Student: The target is the phosphocarrier protein HPr, from the Terrabacteria group: MRVETIIKHEIGLHARPAAMFVQSASKYQADICVTYNGKEANGKSLLSVLGLGITKNAPITIHAVGQDSQAALQELQALIDGNFGE
The starting binder is a nanobody of 120 residues: EVQLVESGGGLVQPGGSLRLSCTTSTSISNLLLLGWYRQAPGKQRELVASITIKGTLLYADSMKGRFTISRDNARNTVFLEMNNLTTEDTAVYYCNALRQVSPLNIENYWGQGTQVTVSS

In silico complex, binder last:
Amino acid sequence: MRVETIIKHEIGLHARPAAMFVQSASKYQADICVTYNGKEANGKSLLSVLGLGITKNAPITIHAVGQDSQAALQELQALIDGNFGE
Amino acid sequence: EVQLVESGGGLVQPGGSLRLSCTTSTSISNLLLLGWYRQAPGKQRELVASITIKGTLLYADSMKGRFTISRDNARNTVFLEMNNLTTEDTAVYYCNALRQVSPLNIENYWGQGTQVTVSS
Repeated sequence: MRVETIIKHEIGLHARPAAMFVQSASKYQADICVTYNGKEANGKSLLSVLGLGITKNAPITIHAVGQDSQAALQELQALIDGNFGE
Repeated sequence: EVQLVESGGGLVQPGGSLRLSCTTSTSISNLLLLGWYRQAPGKQRELVASITIKGTLLYADSMKGRFTISRDNARNTVFLEMNNLTTEDTAVYYCNALRQVSPLNIENYWGQGTQVTVSS
């Protein structure tokens, strides 16, 4: 299961947006991976997600594998579309 | 607490069409996502379709473009239009919503379900 989306938050996927992403991802049993510019990060690891260097308007891919992967991708896409509560 | 009430299920012949409705107890603009899941006997609940607050559509890979999700914000209602139904579509269909209740807390809500039966 995967989705392709664009991070439109002004600071990209850093600081509070990154923390919110990781918190949401960590609720699920599925393995979650974020891909940006050919680099991969564990979506449940704040340091790994920050290491991707995702900036405003970055196209990313979120891949989830597991029994609850659909629910995980739904929540993560909804969080991104809600601009991380901002 | 968000309450979700489904309607529109029933018995339909193969090749037929059906429209499901789900009314929410809160304004749709307060929800991050509305969607539909289904559960056939002996199977796990699976995504059918969802729509985010920005209108991003998510369909299960198994859907063949026969199903369309839409919403009416003025009526706090989300719809699932199902076309060219087959017996494989027989299931209980559940309305689903996500609400961001705080920066670090997203709550998940479910309706009671509506039965769809596709049979000759």
Where do they meet?

Tutor: Mainly along the target helix that runs through Gln70, Gln74, Ala78 and Asp81, with the binder's CDR3 loop also reaching target Met20, Gln23 and Lys27. Numbering is sequential along each chain, not an antibody scheme. Every structure and binding outcome here is a prediction from a modelled interface, not a measurement.

Student: Is complex formation with the target favoured or disfavoured by S50T+K54N?

Tutor: Neither; predicted binding is about the same, so the starting design stays. Binder Ser50 originally rests against target Gln74, and Lys54 against target Asp81. The candidate adopts a different pose, where Thr50 only grazes target Leu47 and Leu50, and Asn54 has no lasting partner. With the whole binder repositioned, this says little about either edit alone.

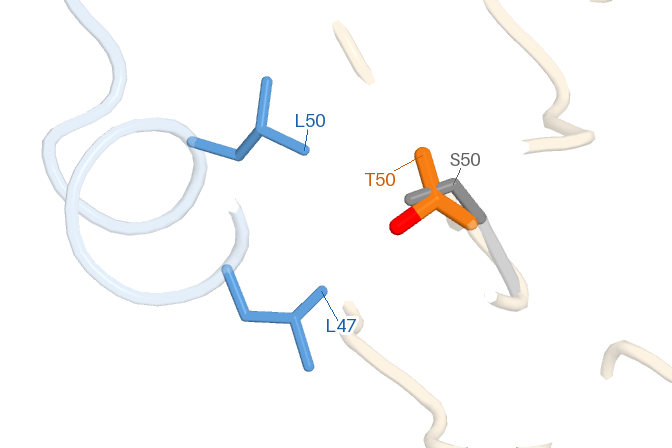
S50T near target Leu47 and Leu50, with the old binder laid onto the new pose, the old side chain gray, the new one orange and target residues blue. These views use one predicted model apiece and draw its polar contacts as dashes; the text goes by what most predictions agree on, which may be fewer bonds.

Student: Would the binder bind better or worse after L58Y?

Tutor: Far worse, according to the prediction. Leu58 in CDR2 lies against target Gln74, whereas the tyrosine candidate cannot be placed reliably on the target. The larger ring may not fit, but there are no trustworthy new contacts to confirm that.

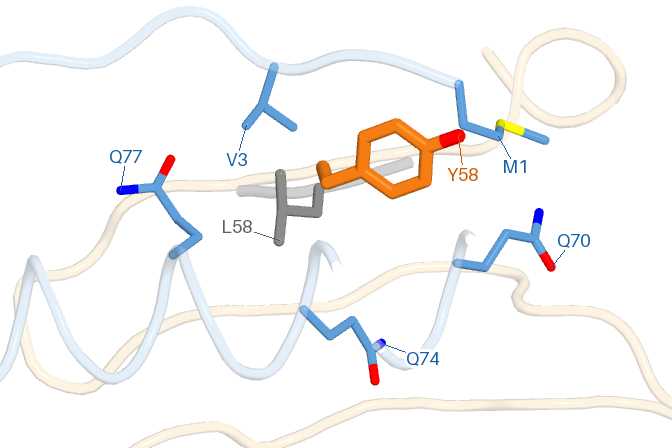
L58Y laid onto the earlier design's pose, near target Met1, Val3, Gln70, Gln74 and Gln77.

Student: Does Q100L leave binding intact?

Tutor: Yes, and it is predicted to improve it, making this the best design so far. Gln100 in CDR3 hydrogen-bonds to the backbone of target Gly85. Leu100 instead settles against target Met20, as does binder Pro103, while binder Ile106 loses its backbone hydrogen bond to target Lys27. A small hydrophobic cluster around the methionine plausibly outweighs the lost bonds.

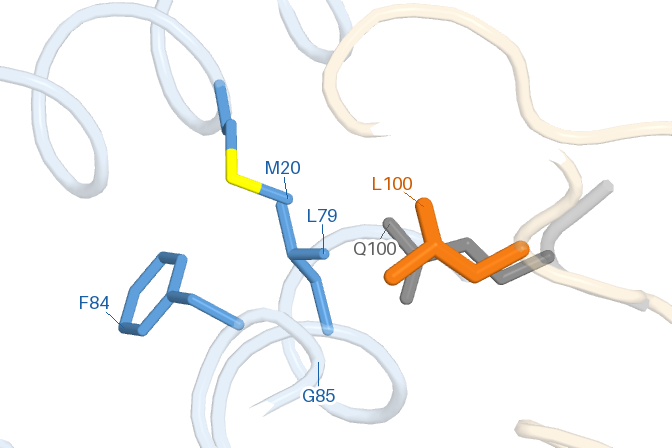
Q100L with target Met20, Leu79, Phe84 and Gly85.

Student: With Q100L carried forward, does L32P improve binding to the target?

Tutor: No, it makes predicted binding far worse. Leu32 in CDR1 touches target Ala78, and with proline no dependable arrangement of the complex emerges. Proline restricts the backbone and lacks an amide hydrogen, so it may distort the loop as well as remove a nonpolar contact.

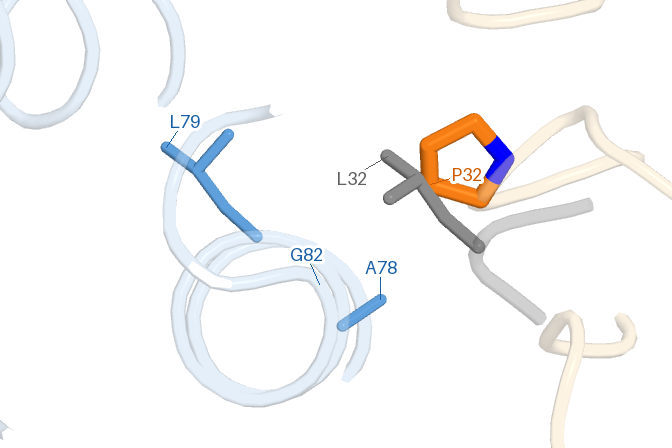
L32P with target Ala78, Leu79 and Gly82.

Student: What about N108R for the binder? Is it worth it?

Tutor: Probably, yes. A large gain in binding is predicted, and this becomes the best design so far. Asn108 in CDR3 has no consistent contact, but Arg108 hydrogen-bonds to target Tyr28, Gln74 and the backbone of Ala71. Its long side chain and branched, hydrogen-donating tip seem to reach partners that asparagine cannot. Elsewhere, binder Tyr37 gains packing against target Gln74, and the backbones of binder Leu47 and Ile106 bond to target Gln70 and Lys27, respectively.

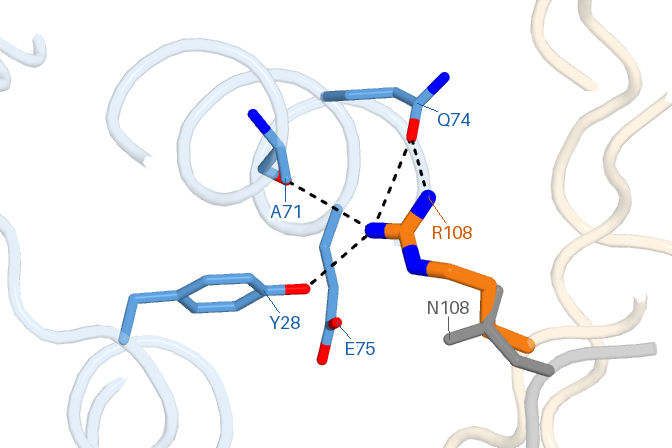
N108R with target Tyr28, Ala71, Gln74 and Glu75.

Student: On top of Q100L+N108R, sort N96W into one of three bins: stronger binder, weaker binder, or no change.

Tutor: Weaker binder, by a wide predicted margin. Asn96 in CDR3 only brushes target Gln74, and Trp96 presses against it more fully. However, binder Tyr37 loses its packing there, and binder Gln44 and Leu47 lose hydrogen bonds to target Gln67 and Gln70. Despite some new contacts elsewhere, the bulky ring probably unsettles its neighbours.

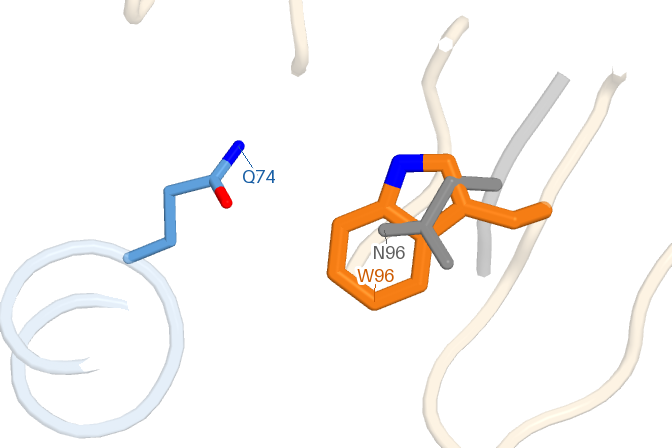
N96W with target Gln74.

Student: Is complex formation favoured or disfavoured by L33S+K54R?

Tutor: Favoured in the prediction, so both edits join the best design so far. In CDR1, Leu33 lies against target Gln74 and Ala78, whereas Ser33 hydrogen-bonds to Gln74. In CDR2, Arg54 keeps the lysine's packing against target Asp81 and adds a bond to its backbone. Target Gln74 also gains a hydrogen bond from binder Asn96 and packing from Leu98, while losing its bond to binder Ser50. A small polar residue may let the binder close around that glutamine, but neither edit can take the credit alone.

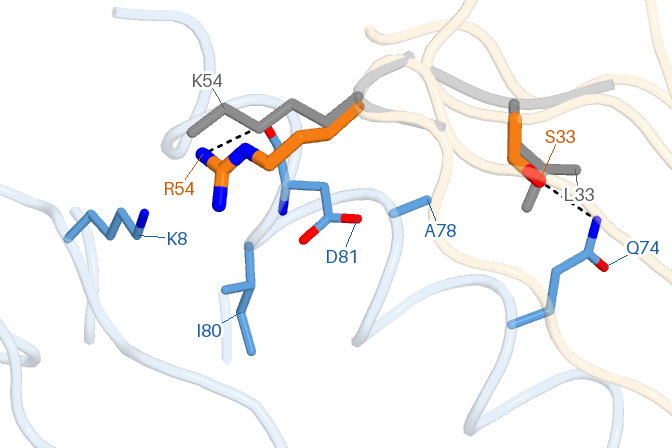
L33S+K54R with target Lys8, Gln74, Ala78, Ile80 and Asp81.

Student: Would that design bind better or worse after L98F?

Tutor: Much worse, the prediction suggests. Leucine and phenylalanine at this CDR3 position both sit against target Gln74 and Glu75. Binder Arg108 loses its packing against target Ala71 and Pro103 leaves target Arg16, while the backbone of binder Leu104 gains a bond to target Gln23. The ring may crowd Arg108, though these modest shifts don't fully explain so large a drop.

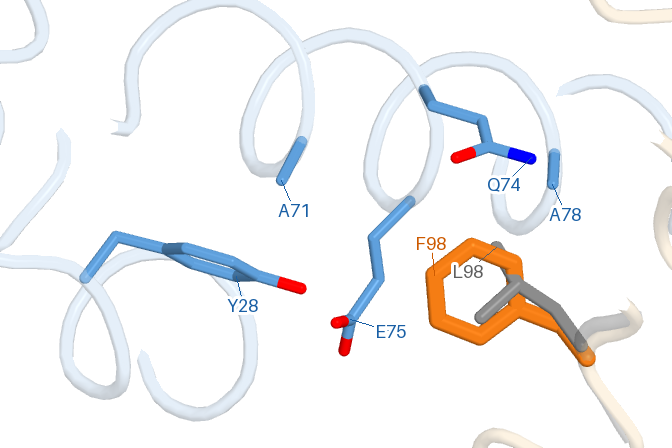
L98F with target Tyr28, Ala71, Gln74, Glu75 and Ala78.

Student: Does L58R leave binding intact?

Tutor: No, it is expected to impair binding. In the best design so far, binder Leu58 nestles against target Met1, Leu73 and Gln74. Arg58 merely skims these, along with target Arg2 and Val3, and binder Pro103 and Leu104 lose some packing too. A charged tip seems poorly suited to this largely nonpolar patch.

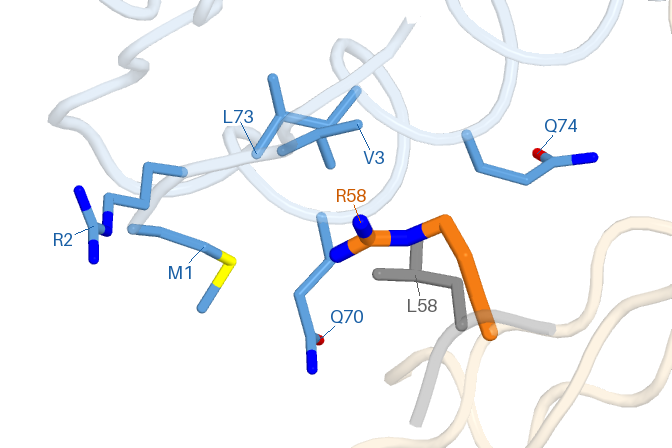
L58R with target Met1, Arg2, Val3, Gln70, Leu73 and Gln74.

Student: Does I53S improve binding to the target?

Tutor: No, it's predicted to be roughly neutral, and it isn't kept. Ile53 in CDR2 leans on target Asp81, while Ser53 makes only glancing contact with target Gly82. The isoleucine's contact apparently contributes little.

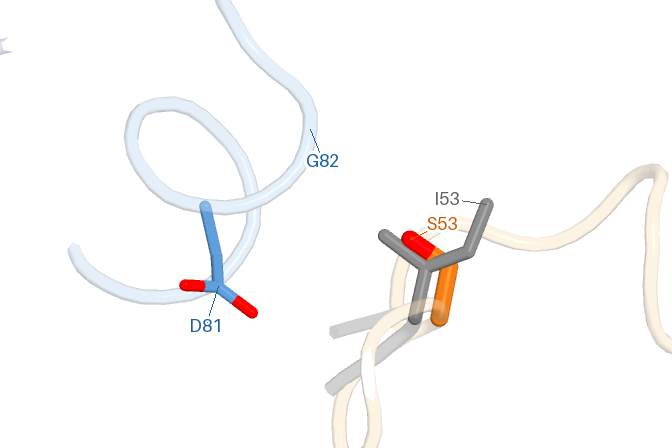
I53S with target Asp81 and Gly82.

Student: Is L58K worth making?

Tutor: Probably not; binding is predicted to fall steeply. Binder Leu58's packing against target Met1, Leu73 and Gln74 gives way to faint contact between Lys58 and target Arg2 and Val3. Binder Thr52 and Thr56 also lose their packing against target Gln77. As with arginine, the likely problem is a flexible, charged chain where a compact hydrophobic one fits.

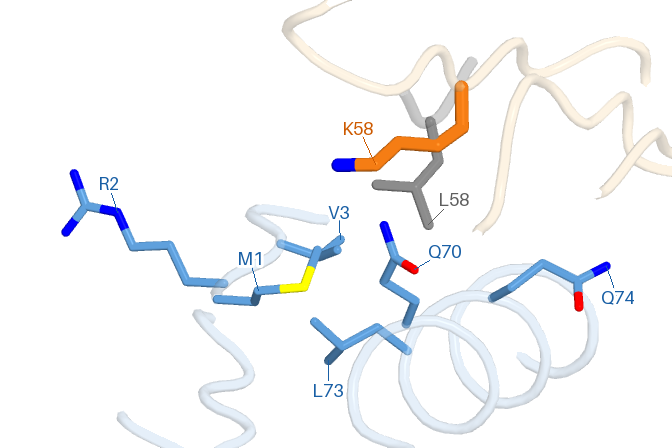
L58K with target Met1, Arg2, Val3, Gln70, Leu73 and Gln74.

Student: Which bin does Y59L belong in: stronger binder, weaker binder, or no change?

Tutor: No change is predicted, so Tyr59 stays. This CDR2 residue just reaches target Met1, and Leu59 has no persistent contact. Binder Pro103 also loses its contact with target Arg16, at little apparent cost.

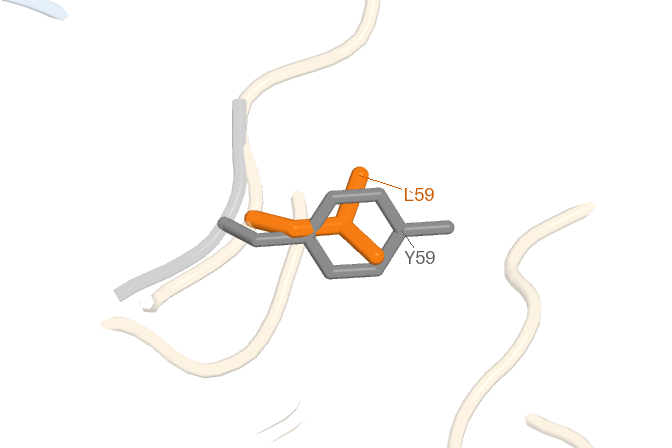
Y59L, with no target residue close enough to be drawn.

Student: Is complex formation favoured or disfavoured by S33L+R108N?

Tutor: Strongly disfavoured in the prediction, so neither reversal is kept. Binder Leu33 regains packing against target Gln74 and Ala78 but gives up the serine's hydrogen bond. Binder Asn108 makes none of the arginine's bonds to target Tyr28, Ala71 and Gln74. Binder Leu47 and Asn96 lose hydrogen bonds as well, though Ser50 recovers one. Since N108R alone gives a large predicted gain, losing the arginine probably matters, but the share due to position 33 is unresolved.

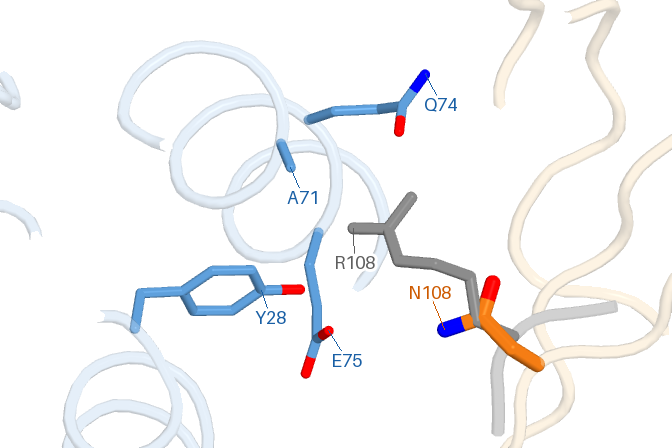
R108N with target Tyr28, Ala71, Gln74 and Glu75.

Student: Would the binder bind better or worse after R54V?

Tutor: Neither; predicted binding is similar, and Arg54 stays. Binder Val54 still rests on target Asp81 without the arginine's bond to its backbone, so that bond looks dispensable. This hints that L33S matters more in the earlier L33S+K54R pair, although no candidate tests it alone.

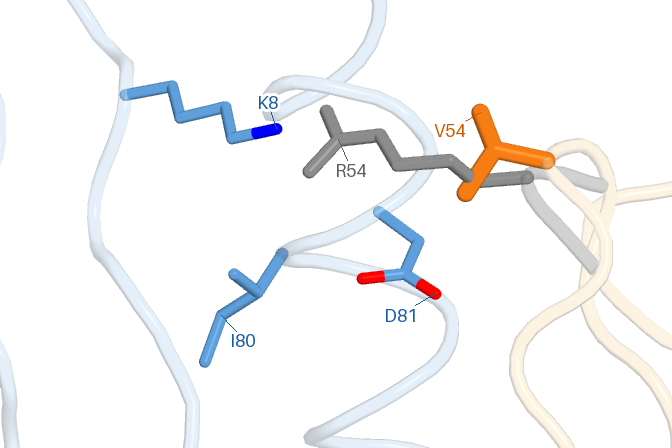
R54V with target Lys8, Ile80 and Asp81.

Student: Does I53F leave binding intact?

Tutor: Yes, predicted binding is essentially untouched, and the edit isn't carried forward. Binder Ile53 contacts target Asp81, whereas Phe53 finds no stable partner. With serine also tolerated, this position seems to bear little of the interface.

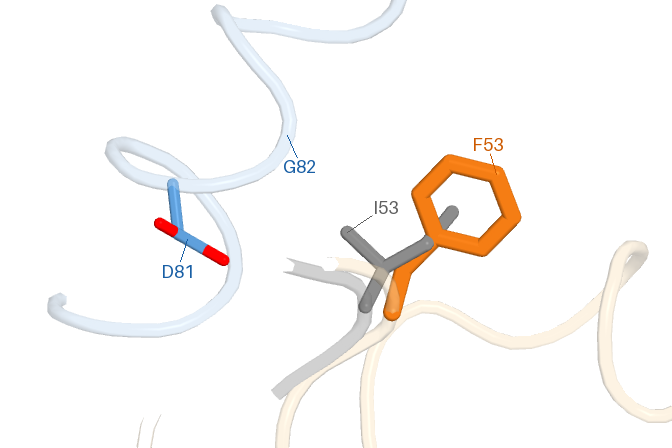
I53F with target Asp81 and Gly82.

Student: Does Y59W improve binding to the target?

Tutor: No, the computed effect is roughly neutral, so the tyrosine remains. Binder Trp59, like Tyr59, only grazes target Met1. The position probably lies too far toward the edge for a larger ring to help.

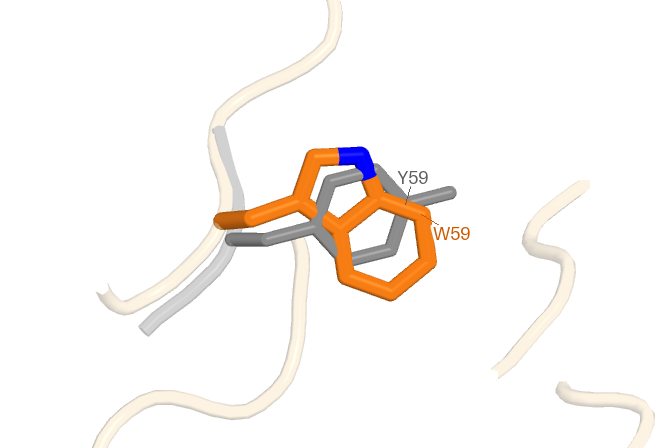
Y59W, with no target residue near enough to be drawn.

Student: Which design comes out best overall?

Tutor: The one carrying L33S+K54R+Q100L+N108R, which has a confidently modelled interface and is predicted to bind far better than the start: EVQLVESGGGLVQPGGSLRLSCTTSTSISNLLSLGWYRQAPGKQRELVASITIRGTLLYADSMKGRFTISRDNARNTVFLEMNNLTTEDTAVYYCNALRLVSPLNIERYWGQGTQVTVSS

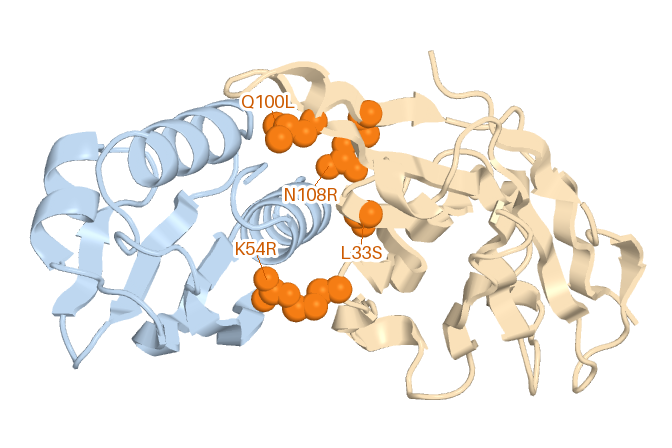
The whole final complex, with the target pale blue, the binder pale orange and the side chains that differ from the start as orange spheres.

Student: So what does this target want from a binder?

Tutor: The predictions favour a close polar network around target Gln74, with hydrogen bonds from binder Ser33, Tyr37, Asn96 and Arg108. The clearest gain comes from arginine at 108, a long donor that also reaches target Tyr28 and Ala71. On either side they favour medium-sized hydrophobic side chains: binder Leu100 against target Met20, and binder Leu58 against target Met1 and Leu73. Binder Thr52 and Thr56 hydrogen-bond to target Asp81, though no edit tests their importance.

The predictions disfavour large aromatic rings at binder positions 58, 96 and 98, positive charge at 58, and proline at 32. Positions 53, 54 and 59 tolerate quite different side chains, so they look like the safest places to vary the binder while preserving the fit around target Gln74.